# A helical minibinder against adenosylcobinamide kinase

The binder covers a surface formed mostly by the C-terminal part of adenosylcobinamide kinase from *Alkalicoccus*: a group of strands, an adjacent helix and nearby loops, with aromatic, aliphatic and charged side chains close together. Every structure and every verdict on binding here comes from computation, not from experiment.

Target sequence: MITFISGGARSGKSSFAEKEVLKQSPAPVFIATSSRSDEEMIFRIEKHQKDRASAFITKEAEFHIEDTLKQAALGEVLLVDCLTVWLNEAMFQQKKTKAEIMDIVENWCEIISAKDLNATFVSNDINEGGLPPDPGTQAYVEVLEKIHRKIIAHAEKVIQVRAGIPHYWKEGKL

Starting binder sequence: SLLQEVLKELYKTVKEYVKEGKFEKVEEVYKETYEKYKDNKEISEAIQYELRFFLMVKPYLKN

Predicted starting complex, target first:
């Protein structure tokens, strides 16, 4: 099962996602997509590693989310936070093409299905806060939208969080 | 906050229209809410993002 959660940087989406995942398992896996340029992500990774006293099992996957999914136990509950940080790493450090990135994301969906994983993906709303017109940023936004559409197509739950208020767009079996 | 109150009421209305498959009404509600609050930058920008997200997710809301 796939759950997709989107929201702005200060929306409460990560706290909401953690609460939703903890309803599914007392010891879910947190897949961290670390970024040295994201102070909030750095603080959150450190908090999860030291705070909460092992509610989450942290895996610092960075780019290698696929490997972490392959190593997960059958039916394991996972939280991936966040896709925007992952994509920044994939495009600008790993130098992956759009086609390679979309194949990688498709492989995540296939692994999740094959192993009956319960994965929650957290991402940012597209165009939140306005985007610079430079070609690199425009290419990033285009690929991010395609990733969101692909995950939403496979997701049973789609939730948007804004100002702490969740909106349930897709709630699984209607 | 005012934003939170606007979002709570908007989401109730939108949820009902989605359940009924009235997607044109969803778009109308967002546009009407934007016009009502267009002089409030925080709210009007939030409504624009909400409408954009709806348009992205709409193909996957069928039935």
């Amino acid at each position: 099962m796939i759950t997709f959660i989107s929201g702005g940087a200060r929306s409460g989406k990560s706290s909401f996602a953690e609460k939703e995942v903890l309803k599914q398992s007392p010891a879910p896996v947190f897949i961290a997509t670390s970024s040295r340029s994201d102070e909030e992500m750095i603080f959150r990774i450190e908090k999860h590693q030291k705070d909460r006293a092992s509610a989450f099992i942290t895996k610092e996957a960075e780019f290698h989310i696929e490997d972490t999914l392959k190593q997960a136990a059958l039916g394991e509950v996972l939280l991936v936070d966040c896709l925007t940080v992952w994509l920044n790493e994939a495009m600008f450090q790993q130098k992956k093409t759009k086609a390679e990135i979309m194949d990688i994301v498709e492989n995540w969906c296939e692994i999740i299905s094959a192993k009956d994983l319960n994965a929650t993906f957290v991402s940012n709303d597209i165009n939140e806060g306005g985007l610079p017109p430079d070609p690199g940023t425009q290419a990033y936004v285009e690929v991010l939208e395609k990733i969101h559409r692909k995950i939403i197509a496979h997701a049973e739950k789609v939730i948007q969080v804004r100002a702490g208020i969740p909106h349930y767009w897709k709630e699984g079996k209607l | 906050s005012l934003l939170q109150e606007v979002l709570k009421e908007l989401y109730k209305t939108v949820k009902e229209y989605v359940k009924e498959g009235k997607f044109e009404k969803v778009e109308e509600v967002y546009k009407e809410t934007y016009e009502k609050y267009k002089d409030n930058k925080e709210i009007s920008e939030a409504i624009q993002y909400e409408l954009r997200f709806f348009l992205m997710v709409k193909p996957y809301l069928k039935n």

The binder has 63 residues and three helices. Helix 1 runs along the target from Arg162 to Glu171, and helix 2 touches target Trp169 through its Tyr30. Helix 3 stretches from the target's Asn127 loop, across the strands, to the helix carrying Arg149 and Ile152. Each variant is made from the running best, initially the starting design, and compared with it.

## Around target Arg162 and Ile165

Ala46→Glu and Glu50→Leu, both in binder helix 3, are together computed to be favorable. Ala46 hardly reaches target Arg162, whereas Glu46 rests against it and takes over the salt bridge from Glu50. Leu50 meets target His167, and binder Tyr11 shifts from target Ile165 and Pro166 to Tyr168. The pair plausibly adds nonpolar packing while preserving the charge pairing, though neither replacement is tested alone. This variant becomes the running best.

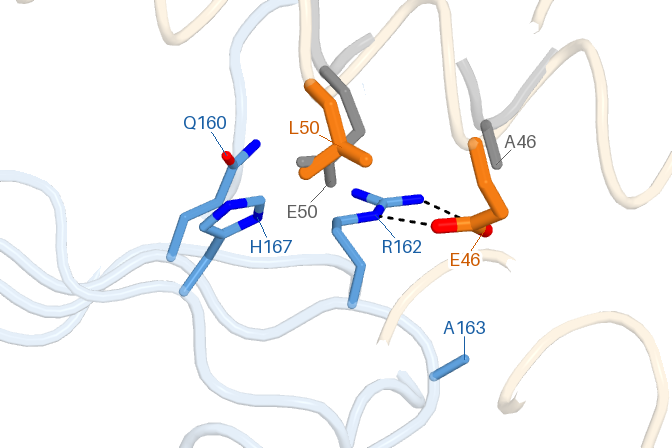
Ala46→Glu and Glu50→Leu, with old side chains gray, new ones orange, and target Gln160, Arg162, Ala163 and His167 blue. In every panel, a dashed line is a polar contact in that particular model; a bond that most other predictions lack is treated as absent in the text.

Lys8→Arg, in helix 1, leaves computed binding about level. Both long, positive side chains lie against target Ile165, which offers arginine's charged tip no special partner. Lys8 stays.

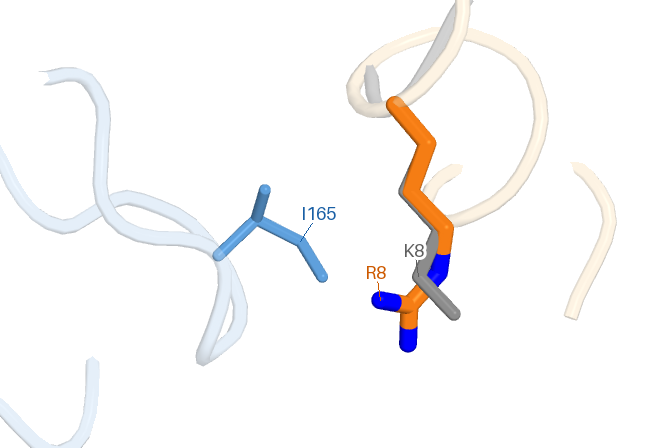
Lys8→Arg beside target Ile165.

## Target Trp169 and the flanks of the site

Leu61→Tyr, in the loop after helix 3, ranks worse. Tyrosine keeps the contact with target Trp169 and adds a hydrogen bond to its backbone, while binder Met56 loses a backbone hydrogen bond to target Arg149. This exchange does not clearly explain the decline, and Leu61 is retained.

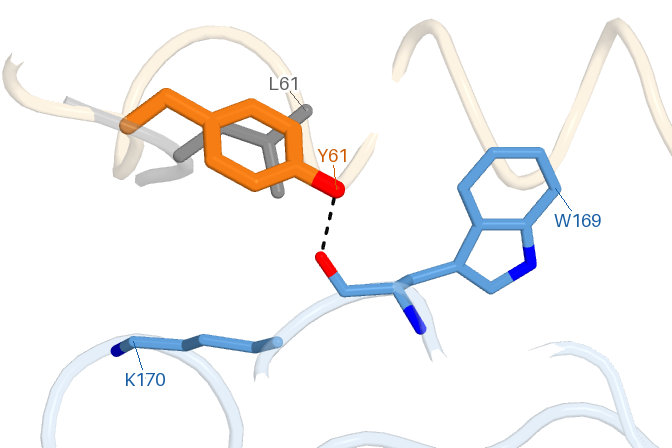
Leu61→Tyr near target Trp169 and Lys170.

With Tyr49→Arg and Tyr60→Trp in helix 3, the design is expected to be a much weaker binder. Arg49 gains a salt bridge to target Glu128 but brings positive charge near target Arg162. Trp60 still covers target Ile152 and Ala153, but touches Lys170 in place of Arg149. The larger ring may fit the target helix poorly, although the two effects cannot be separated. Both tyrosines stay.

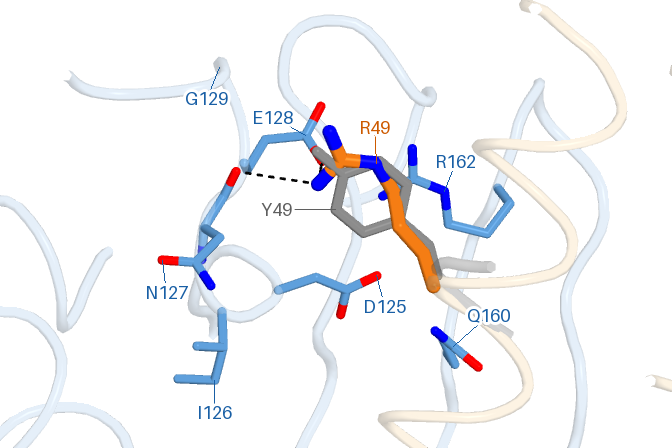
Tyr49→Arg with target Asn127, Glu128, Gln160 and Arg162.

Computed binding goes up with Val18→Leu in helix 1. Both residues touch target Trp169, and the longer leucine probably fits its indole ring better. Binder Tyr30 and the backbone of Leu7 gain hydrogen bonds to target His167, and binder Leu61 meets target Lys170. Some contacts lapse, including those of binder Val14 with Trp169 and the binder Met56 backbone with target Arg149. Leu18 joins Glu46 and Leu50 in the running best.

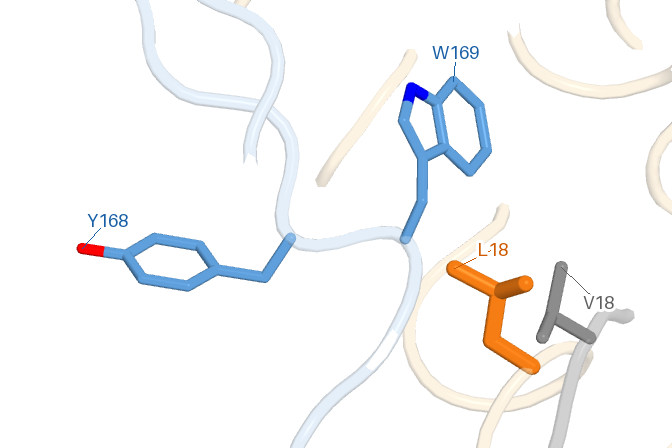
Val18→Leu beside target Tyr168 and Trp169.

Val26→Phe, in helix 2, is expected to hurt. Valine only grazes target Trp169, while phenylalanine presses against it, and binder Leu7 loses its backbone hydrogen bond to target His167. The ring may crowd a tryptophan that already has several binder neighbors. Val26 is kept.

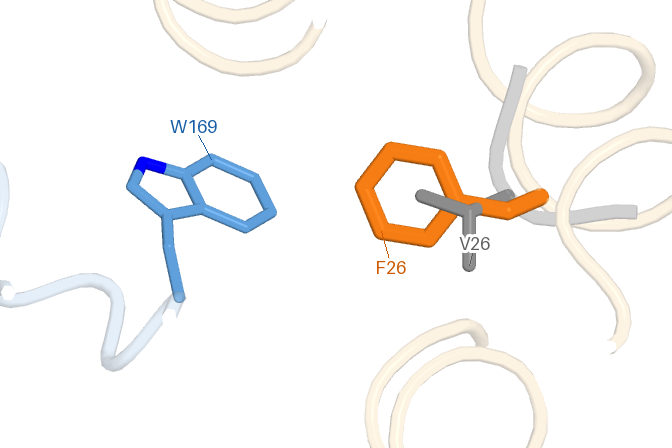
Val26→Phe next to target Trp169.

Combining Leu18→Met with Val26→Phe ranks far worse. Both new residues contact target Trp169, but binder Tyr30 loses its hydrogen bond to target His167 and binder Tyr60 leaves target Arg149. The drop exceeds that for Phe26 alone, suggesting that flexible methionine is a poor substitute for leucine, at least in this pairing. Neither is adopted.

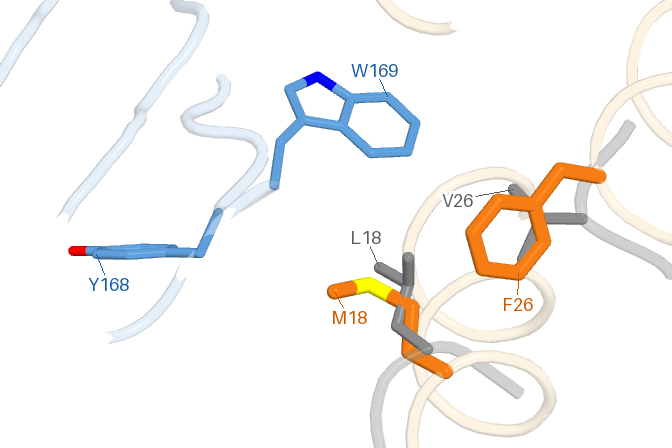
Leu18→Met and Val26→Phe with target Tyr168 and Trp169.

## The polar margins

Lys15→Arg, in helix 1, ranks about the same. Although Lys15 pairs with target Glu171 in the starting design, it has no stable target contact in the running best, and arginine finds none either. Lysine remains.

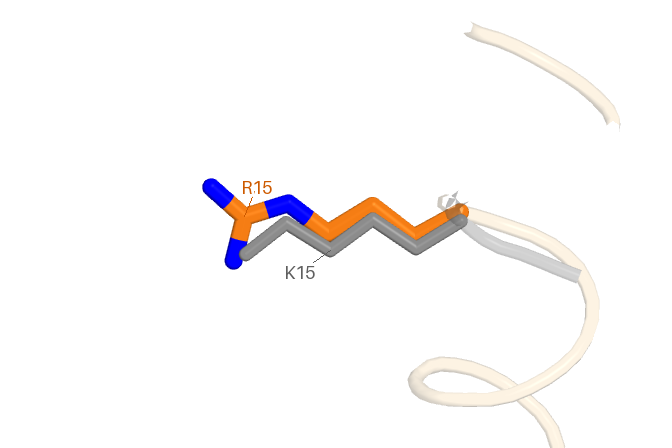
Lys15→Arg, with no target residue close enough to draw.

Pairing Lys15→Arg with Tyr49→Ala makes little difference to computed binding. Arg15 again has no lasting partner. Ala49 gives up tyrosine's hydrogen bond to the target Asn127 backbone and its contact with Glu128, but still touches target Arg162 and keeps a backbone hydrogen bond to Gln160. The ring's contacts with the loop therefore seem dispensable. The running best is unchanged.

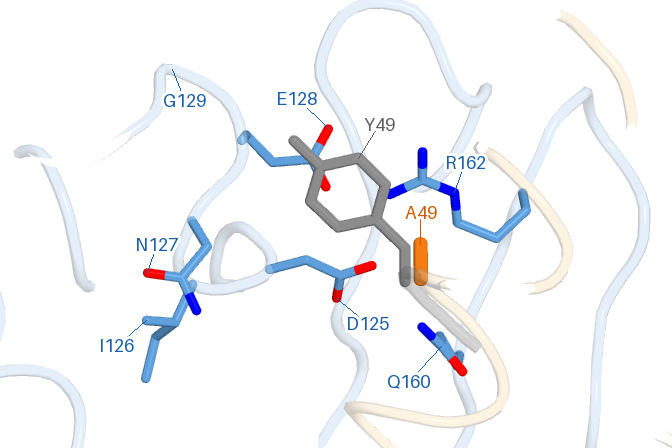
Tyr49→Ala with target Asn127, Glu128, Gln160 and Arg162.

Glu46→Lys, in helix 3, is computed to be strongly unfavorable. Lysine lies against target Arg162, but the salt bridge gives way to two adjacent positive charges. Binder Tyr60 also loses touch with target Arg149. Turning attraction into repulsion is the likeliest cause, and Glu46 stays.

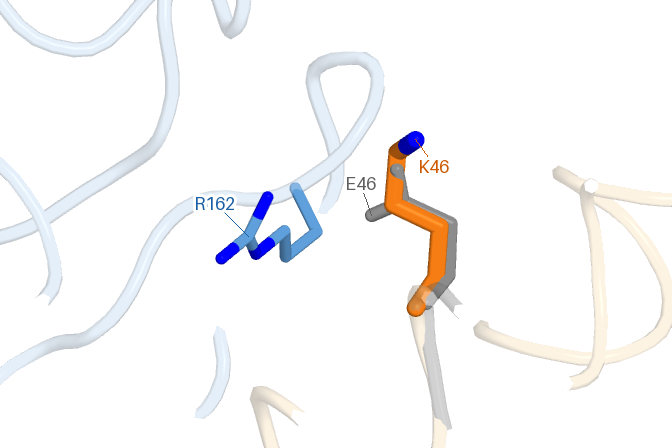
Glu46→Lys beside target Arg162.

## The target helix and neighboring strands

Computed binding goes down with Tyr11→Ser in helix 1 and Tyr60→Phe in helix 3. Serine hydrogen-bonds to the target Pro166 backbone and still touches His167, but loses Tyr168. Binder Tyr30 also loses its bond to His167. Phe60 preserves the contacts with target Arg149, Ile152 and Ala153, so suspicion falls on the missing ring at position 11, though it is not isolated. Neither replacement is kept.

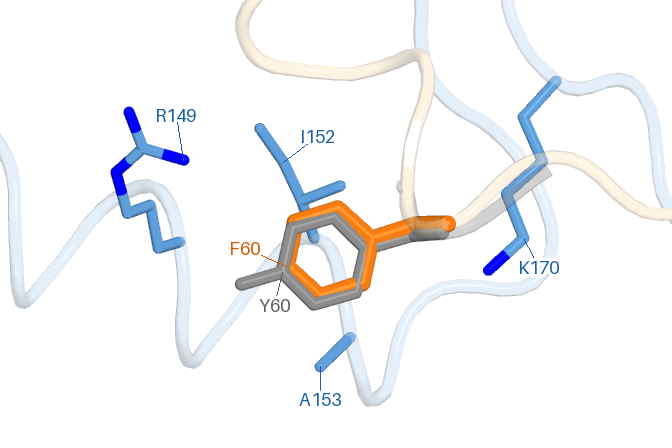
Tyr60→Phe with target Arg149, Ile152, Ala153 and Lys170.

Leu50→Asn with Tyr60→Ile, both in helix 3, is expected to hurt considerably. Leu50 nestles against target Gln160, Arg162 and His167, whereas polar asparagine only skims the strands. Ile60 reaches the same target residues as tyrosine, and helix 1 contacts rearrange. Lost nonpolar packing at position 50 is a reasonable explanation, but losing the ring at 60 may contribute. The variant is set aside.

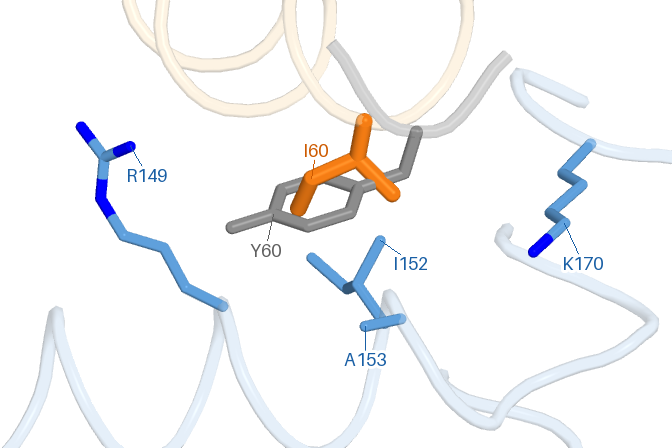
Tyr60→Ile with target Arg149, Ile152, Ala153 and Lys170.

The helix 3 pair Tyr49→Trp and Phe54→Leu ranks worse. Trp49 spreads over the target loop from Asp125 to Glu128 but lacks tyrosine's hydrogen bond to the Asn127 backbone. Leu54 still touches target Trp169, perhaps less snugly than an aromatic ring, and binder Leu50 loses contact with target Arg162. Either replacement could be responsible, and neither is carried forward.

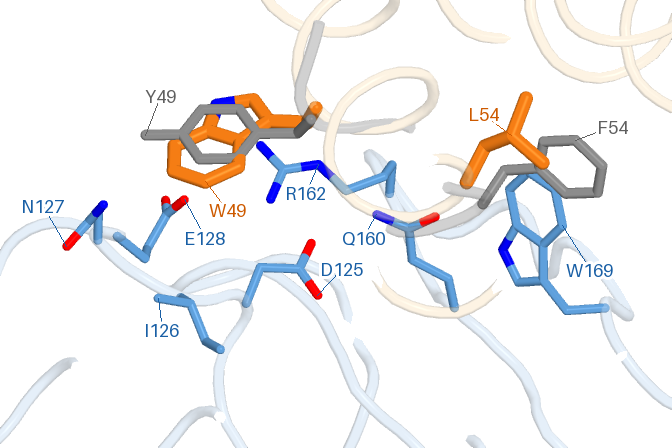
Tyr49→Trp and Phe54→Leu with target Asp125 to Glu128, Gln160, Arg162 and Trp169.

Leu50→Ile in helix 3 and Leu61→His in the following loop are together computed to be roughly neutral. Ile50 keeps target Arg162 and His167 and trades Gln160 for Trp169, while His61 only brushes the target Lys170 that leucine rests on. Binder Val14 and Val57 gain contact with Trp169, as binder Leu7 and Tyr30 lose their hydrogen bonds to His167. Gains and losses may cancel. Both leucines stay.

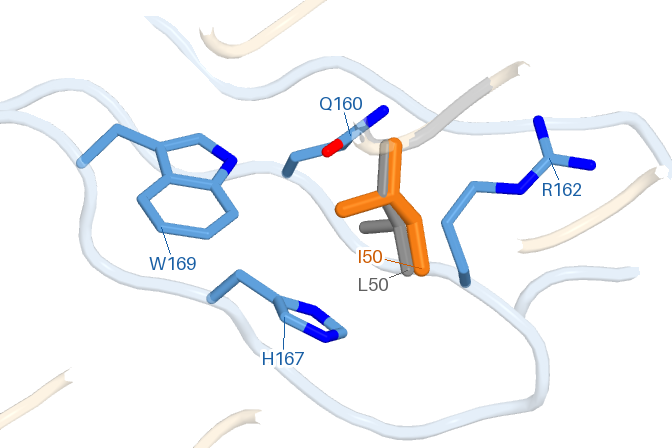
Leu50→Ile among target Gln160, Arg162, His167 and Trp169.

## Binder helix 2 and the Trp169 patch

Val29→Thr, in helix 2, has no appreciable effect on the ranking. Neither of these similarly shaped residues holds a contact with the target, which probably explains why the added hydroxyl matters little. Val29 remains.

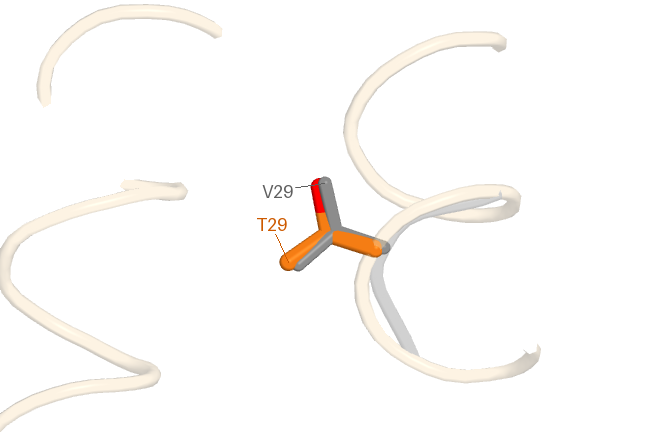
Val29→Thr, with no target residue near enough to show.

A variant with Leu18→Phe in helix 1 and Phe54→His in helix 3 is expected to be a weaker binder. Both positions still touch target Trp169, but binder Gln4 loses contact with target Ile165, and binder Leu7 its backbone hydrogen bond to target His167. Extra bulk at 18 may displace helix 1, or histidine may be too polar for this patch. Both replacements are dropped.

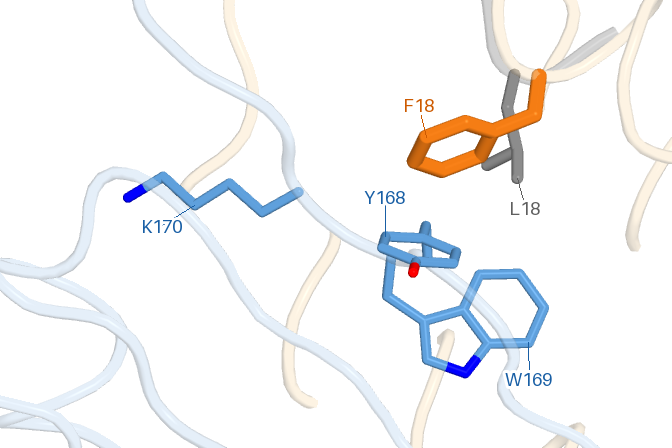
Leu18→Phe near target Tyr168, Trp169 and Lys170.

## Either side of target Arg162

Computed binding holds about steady with Tyr49→Lys in helix 3. Lysine loses the hydrogen bond to the target Asn127 backbone and gains a salt bridge to Glu128, while sitting near the like-charged target Arg162. Arg49 has the same charge pattern, so the large decline in that earlier variant may owe more to Trp60, or to arginine's shape, than to charge. Tyr49 is retained.

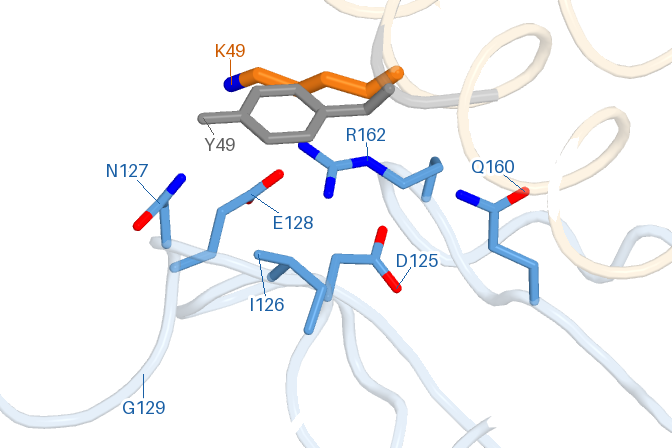
Tyr49→Lys with target Asn127, Glu128, Gln160 and Arg162.

Leu7→Phe, in helix 1, is computed to be unfavorable. Phenylalanine keeps leucine's contacts with target Arg162 and Ile165 and adds Ala163, but the backbone hydrogen bond to target His167 disappears. The bulkier ring may keep the helix from settling against the strand. Leu7 stays.

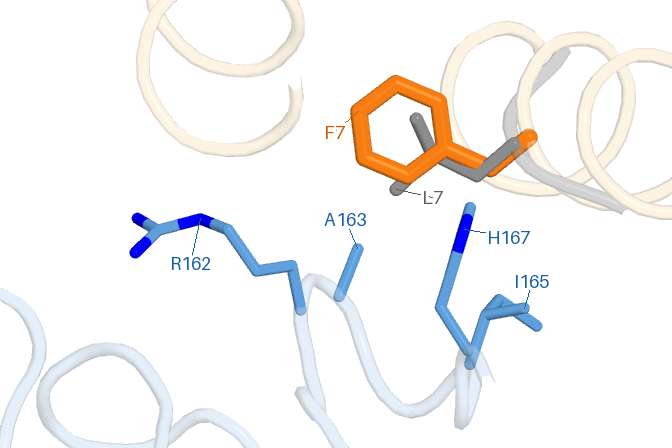
Leu7→Phe with target Arg162, Ala163, Ile165 and His167.

## The whole interface

The best design carries Val18→Leu, Ala46→Glu and Glu50→Leu. It ranks far better than the starting design, and its interface is predicted with confidence.

Final binder sequence: SLLQEVLKELYKTVKEYLKEGKFEKVEEVYKETYEKYKDNKEISEEIQYLLRFFLMVKPYLKN

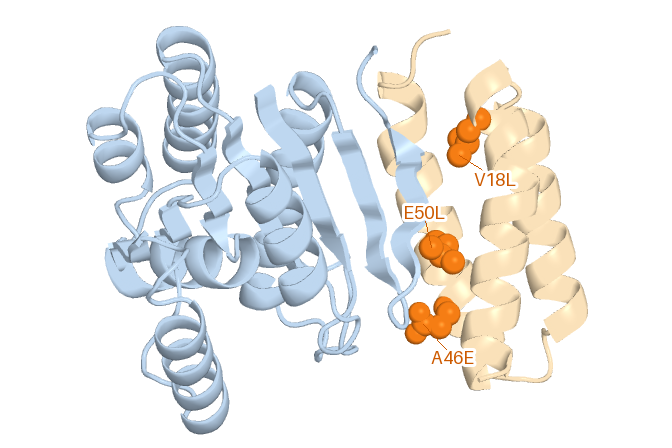
The final complex, with the target pale blue, the binder pale orange, and side chains that differ from the start as orange spheres.

The predictions favor a largely nonpolar helix 3 with an acidic residue at binder position 46, where glutamate pairs with target Arg162. Beside it, position 50 suits a branched aliphatic side chain such as leucine. Binder Phe53 covers target Phe4, Ser6, Val158, Gln160 and Trp169, and binder Met56 and Val57 meet the target helix, though these three are never varied. Binder Tyr60 is the cautious choice against that helix: every variant replacing it ranks worse, but each also carries a second replacement.

Around target Trp169, the predictions favor the binder combination of Leu18, a small Val26, and aromatic Tyr30 and Phe54. Binder Leu7 and Tyr11 line the adjoining stretch of strand. Binder positions 8, 15 and 29 tolerate conservative replacements, and position 49 accepts alanine or lysine with little computed change.

The predictions argue against positive charge at binder position 46, against the aromatic rings tried singly at 7, 26 and 61, and, less certainly, against polar residues at 50 or 54. On this surface they favor a well-placed salt bridge and closely fitting, medium-sized nonpolar side chains over added bulk.